# Designing a minibinder against a LytR/AlgR family response regulator

The target is a LytR/AlgR family response regulator transcription factor from an unclassified Lentimicrobium, possibly just one domain of it.

Target sequence: MKKKIKAWLIDDESDAQALVKKILVENYKEIELLGTSINIDDAFLQIKKYKPNLVFLDINLPRGSGINLLERFPIRKFEVIVISGFPENKNKLARFRDIPFLQKPYSIEDLKQLTDKALENLNKDLHKVHRYDSV

Starting binder, 88 residues: SREERLRREIERAAERLKERLRRLLAENGIGEDSEIGEEKYRLIESMEPDLDSPFRVIASMKSVSDEVMEQMADLALDYVLEVNRLRQ

The two are predicted to dock like this:
Amino acid sequence: MKKKIKAWLIDDESDAQALVKKILVENYKEIELLGTSINIDDAFLQIKKYKPNLVFLDINLPRGSGINLLERFPIRKFEVIVISGFPENKNKLARFRDIPFLQKPYSIEDLKQLTDKALENLNKDLHKVHRYDSV
Amino acid sequence: SREERLRREIERAAERLKERLRRLLAENGIGEDSEIGEEKYRLIESMEPDLDSPFRVIASMKSVSDEVMEQMADLALDYVLEVNRLRQ
């Protein structure tokens, strides 16, 4: 039995959710999308409960920024791919180090490139711990 | 009012979290008067009763092991769960 990489998706737009889900289902048998969240409060609790290995995170969320979600993990044990329609948000990721940024709109290949990199990292060290620089 | 009682309950929960964080530092040999402890205790005191401040305070603590930081994050999670229950 192959071990599946558990993923979680955080995006408040249903069309954006559907696109990521479609790309993952069509290209990644080794990834299981466990669920989705539309805000950071739910996402925080679900990540603590289900402990995904990989998180797709839209920074632009109602009632807060996806940056605030990342801040709630002073010890982070999952890979993150940030997705945003606003290129200036990339600068907000500097203190988290090594978080890939995917600008909307994106191609299937753009998402696959970042997803392949995240899977490579997980294959090397599934239990890698990430800390960030507080501002 | 009901809103004032909720705010006070949340503030009390935050004060309990601060106490638990101070105790955790002390149990790990990080004293308030020590060189590495002085700033950490000051950061805890500065903590606000919202849902994000505790995690920023915890993340700001340098020279803390991954294990201790994870324990602090678990205490902050307990605080979030308590606030969520109070707001139901």

The site spans helical target residues, including F44, K48, E71 and R72, and loops bearing P74, I75, K77 and R131. The binder meets it mainly with helices 3 and 4. All structures and outcomes here are computed predictions, with no binding measured. Each design mutates the baseline, the best binder so far.

## 1. E70L

Briefly, what does E70L do to binding?

Result: It impairs predicted binding. In helix 4, E70 forms a salt bridge with target K77. Leucine packs against target I75 and K77, but this apparently cannot replace the charge pairing.

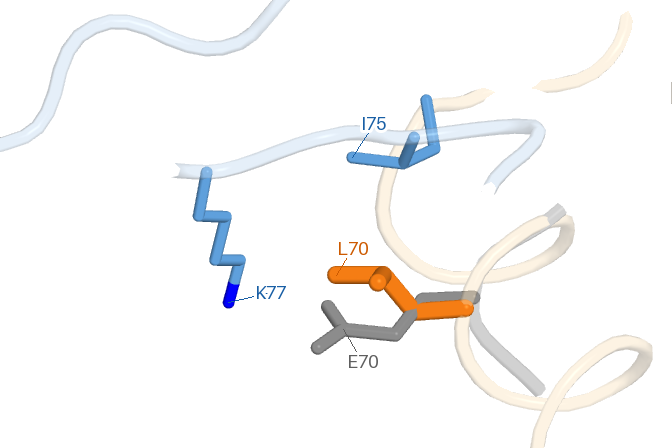
E70L beside target I75 and K77, with the old side chain gray, the new one orange and target residues blue. Dashes in these pictures mark polar contacts in a single prediction; the description keeps to bonds found in a majority of the models.

## 2. M69Y

Were the binder to carry M69Y, how would it fare?

Result: Likely far worse than the baseline. M69 in helix 4 nestles against target P74, I75 and R131. Tyrosine yields no reliable placement of the binder, perhaps because its rigid ring cannot fit where flexible methionine does.

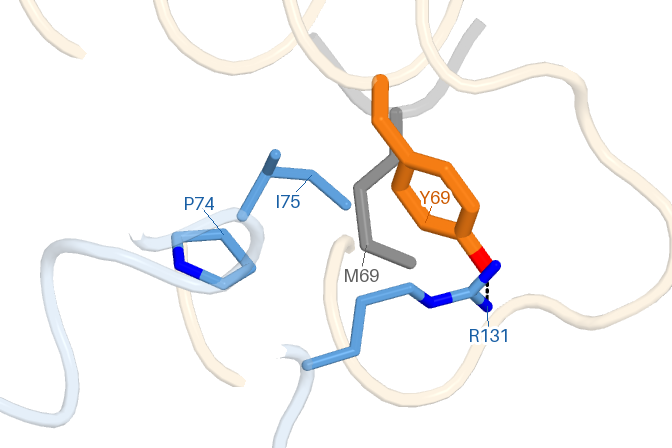
M69Y with target P74, I75 and R131.

## 3. D66F

Consider D66F. Does it raise, lower or preserve binding?

Result: It lowers predicted binding. D66 in helix 4 touches target I75 and pairs with R131. Phenylalanine contacts both, plus target V129, but forfeits the salt bridge. Binder V64 also loses its backbone hydrogen bond to target R131, and binder M69 leaves target P74. The added nonpolar surface seems poor compensation.

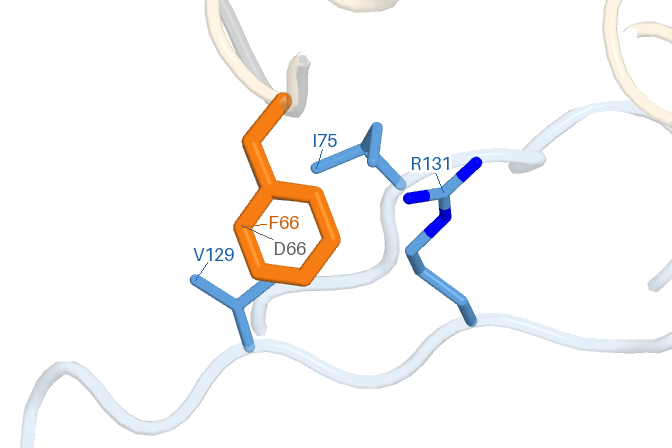
D66F with target I75, V129 and R131.

## 4. F55M

What would you expect from F55M?

Result: Expect much weaker binding. F55 in helix 3 lies against target F44, R72 and P74. With methionine, the modelled complex is uncertain, suggesting that this patch needs a broad, flat ring.

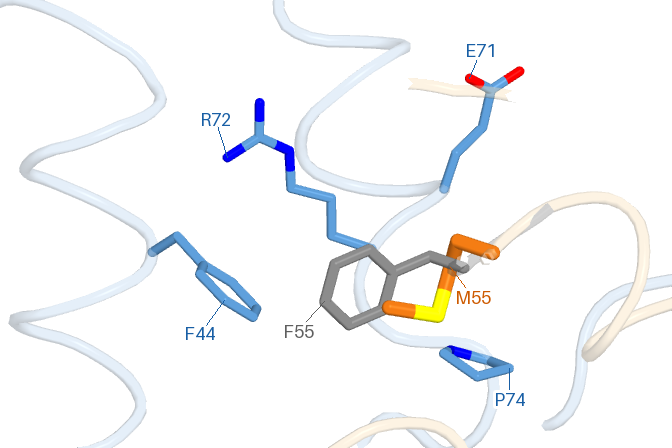
F55M with target F44, E71, R72 and P74.

## 5. E70Y

Is the E70Y variant predicted to bind more strongly?

Result: No, far more weakly. Tyrosine rests against target K77 without the salt bridge, and binder R56 loses its packing and salt bridge with target E71. Like leucine, it points to the value of an acid here.

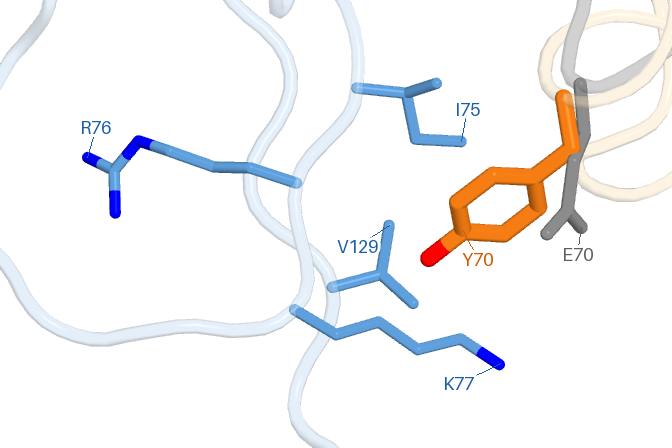
E70Y with target I75, R76, K77 and V129.

## 6. A73D, L77E and N84L

What do A73D, L77E and N84L together do to binding?

Result: They improve predicted binding, and this design becomes the baseline. All sit in helix 4. A73 only grazes target P74, whereas aspartate packs against P74 and I75 and forms a salt bridge with target K48. E77 keeps leucine's contacts with target F44 and K48. N84 scarcely reaches target L45, while leucine meets both L45 and D41.

Binder R56 and M69 lose packing against target E71 and P74, respectively. The new charge pair and nonpolar contact plausibly outweigh this, but no mutation can be credited alone.

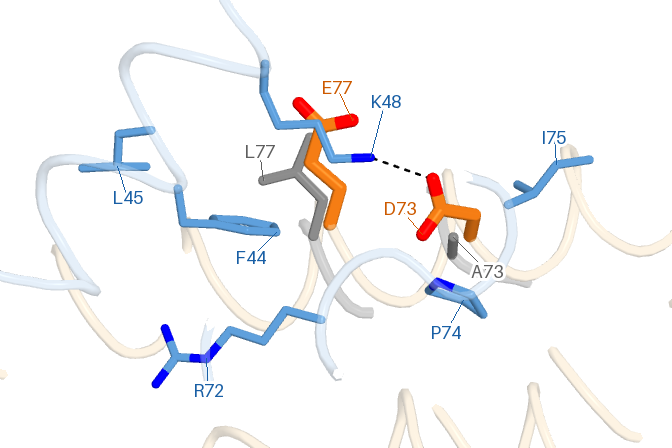
L77E and A73D with target F44, L45, K48, R72, P74 and I75.

## 7. D73R

How would a binder carrying D73R compare with the baseline?

Result: Likely far worse, with no dependable binding arrangement. Arginine replaces the acid paired with target K48 by a long, positive side chain, probably bringing repulsion and crowding near target P74 and I75.

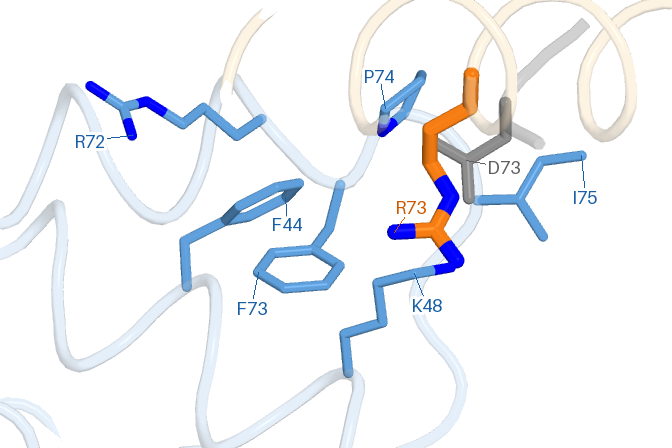
D73R with target F44, K48, R72, F73, P74 and I75.

## 8. L84Q

Consider L84Q. Does binding rise, fall or hold?

Result: Predicted binding falls sharply. Glutamine keeps leucine's contact with target L45 but loses D41. A polar amide probably suits the nonpolar L45 less well.

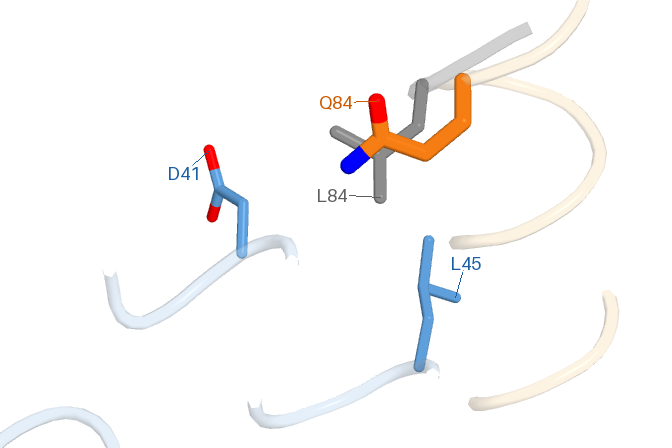
L84Q with target D41 and L45.

## 9. A59N

What would you expect if A59N were applied?

Result: Probably weaker binding. A59 in helix 3 touches target Y132. Asparagine keeps that contact, reaches target P74 and hydrogen-bonds to the target E71 backbone, while binder M69 regains P74. However, binder S60 loses its hydrogen bond to target S134, and binder D66 and D73 leave target I75. The larger side chain may shift its neighbours.

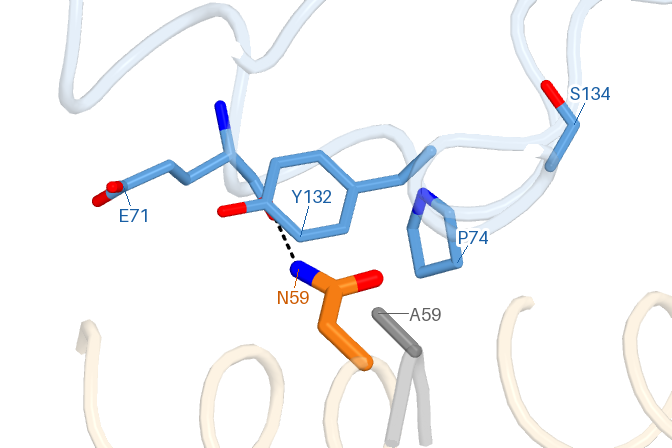
A59N with target E71, P74, Y132 and S134.

## 10. L51P

Is the L51P variant predicted to bind more strongly?

Result: No, more weakly. L51, in the loop before helix 3, leans on target R72. Proline hardly reaches it, and binder E77 loses contact with target F44. The shorter side chain or stiffer backbone could be responsible.

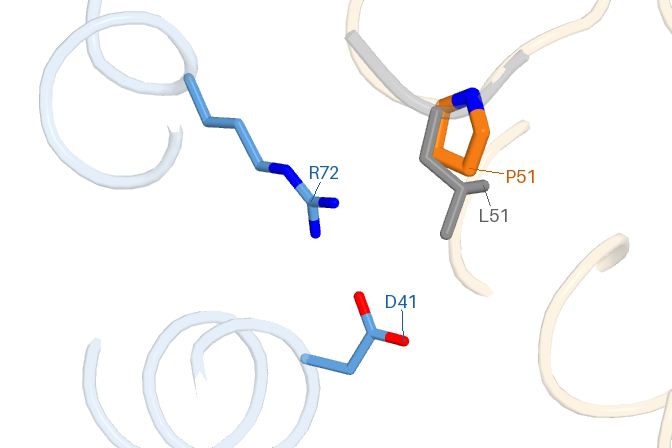
L51P with target D41 and R72.

## 11. M61W, D73Y and L84Y

Briefly, how do M61W, D73Y and L84Y affect binding?

Result: They severely impair predicted binding, leaving the binder's placement uncertain. In the baseline, loop residue M61 brushes target R131, D73 pairs with target K48, and L84 meets target D41 and L45. Added bulk and the removed acid are plausible causes that cannot be separated here.

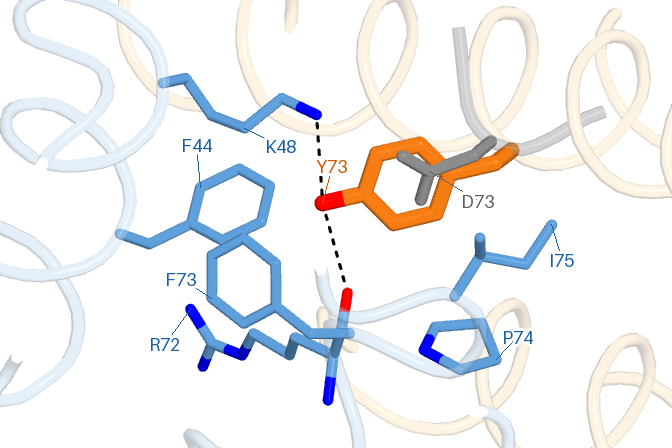
D73Y with target F44, K48, R72, F73, P74 and I75.

## 12. K40M

Were the binder to carry K40M, how would it fare?

Result: Likely better, and this becomes the baseline. Neither residue at this helix 2 position makes lasting contact with the target. Elsewhere, binder R56 and M69 regain packing against target E71 and P74, and binder M61 gains a backbone hydrogen bond to target R131. The effect appears indirect, and the contacts do not reveal its cause.

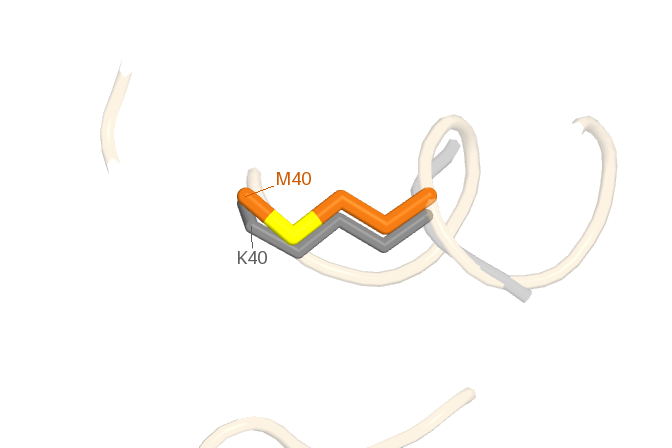
K40M, with no target residue close enough to be drawn.

## 13. L51Y, K62Y and L84F

Consider L51Y, K62Y and L84F together. Do they raise, lower or preserve binding?

Result: They greatly lower predicted binding. Y51 only skims target D41 and R72, giving up leucine's packing on R72. Loop residue K62 grazes target R131 and D133, whereas tyrosine makes a backbone hydrogen bond to R131. F84, like leucine, touches target L45. Binder R56 loses packing against target E71. The lost packing may matter, but no single mutation can be blamed.

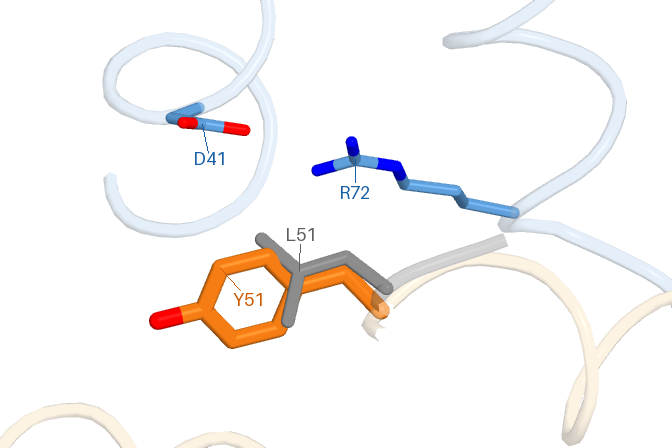
L51Y with target D41 and R72.

## 14. D52N

What would you expect from D52N?

Result: Probably stronger binding, making this the baseline. D52 in helix 3 forms a salt bridge with target R72. Asparagine instead hydrogen-bonds to target E71, R72 and the backbone of N68, also packing against N68. An amide both donates and accepts hydrogen bonds, which may suit these mixed charges better than an acid does.

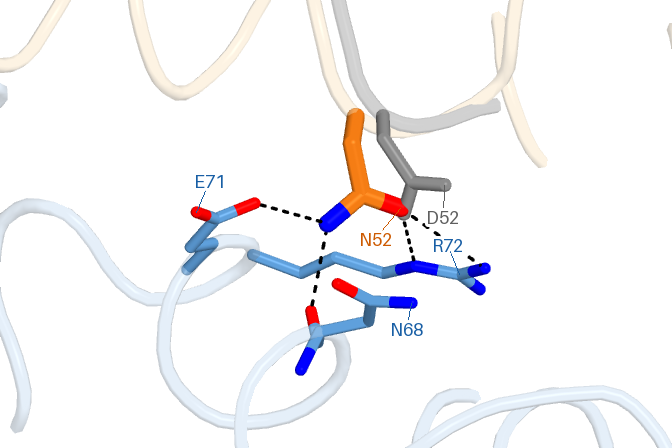
D52N with target N68, E71 and R72.

## 15. I58F, E70L and V80W

Is the variant with I58F, E70L and V80W predicted to bind more strongly?

Result: No, far more weakly. F58 in helix 3 keeps isoleucine's contact with target P74. In helix 4, L70 retains packing on target I75 and K77 but lacks the salt bridge, while W80 extends valine's contact with target F44 to L45 and R72. Binder L51 leaves target R72, and binder N52 leaves target N68. E70L is unfavorable alone on the starting binder, and the rings may add crowding.

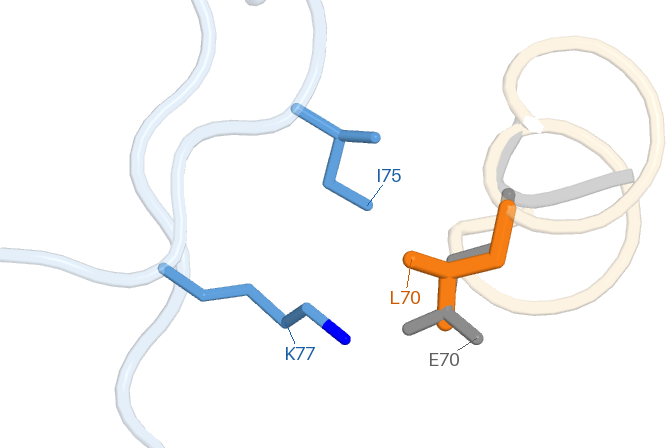
E70L with target I75 and K77.

## 16. F55W

Briefly, what does F55W do to binding?

Result: It severely impairs predicted binding. Tryptophan keeps phenylalanine's contacts with target F44, R72 and P74 and adds E71, while binder E70 loses packing against target K77. The contacts hardly explain so large a drop, but with methionine also faring poorly, phenylalanine's particular shape seems important.

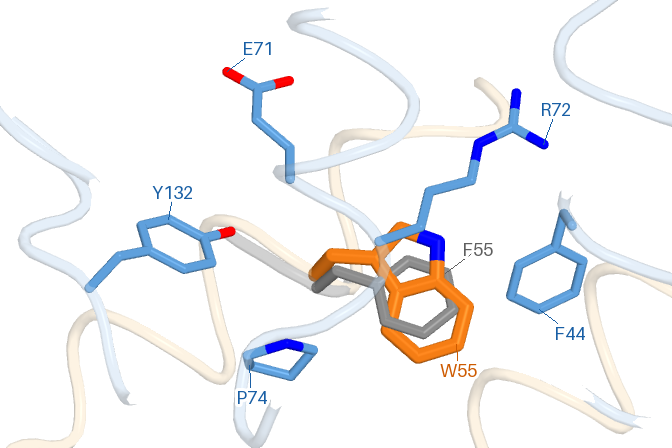
F55W with target F44, E71, R72, P74 and Y132.

## What this target wants from a binder

The best is design 14, carrying K40M, D52N, A73D, L77E and N84L. It has a confidently modelled interface and is predicted to bind far better than the starting binder.

Final sequence: SREERLRREIERAAERLKERLRRLLAENGIGEDSEIGEEMYRLIESMEPDLNSPFRVIASMKSVSDEVMEQMDDLAEDYVLEVLRLRQ

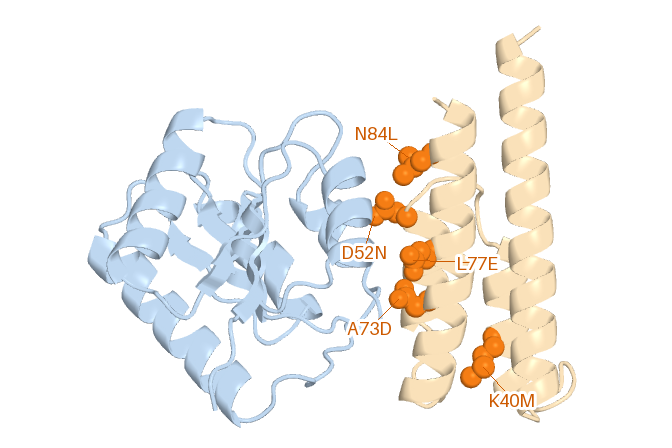
The final complex, with the target pale blue, the binder pale orange and side chains that differ from the start as orange spheres.

The predictions favor closely fitted nonpolar binder residues: F55 against target F44, R72 and P74, M69 against target P74 and I75, L51 against target R72, and L84 against target L45. They also favor a small residue at binder position 59 and, away from the interface, methionine at 40.

Around this packing, they favor binder acids facing the target's positive charges: D66 with R131, E70 with K77, and D73 with K48. Binder E77 also pairs with target K48 in the final model, though it is never tested alone. At binder position 52, facing target N68, E71 and R72, a neutral amide is preferred.

The predictions argue against trading the acids at binder positions 66 and 70 for nonpolar or aromatic groups, placing arginine at 73 or glutamine at 84, and adding bulky rings at the interface, even when they reach more of the target.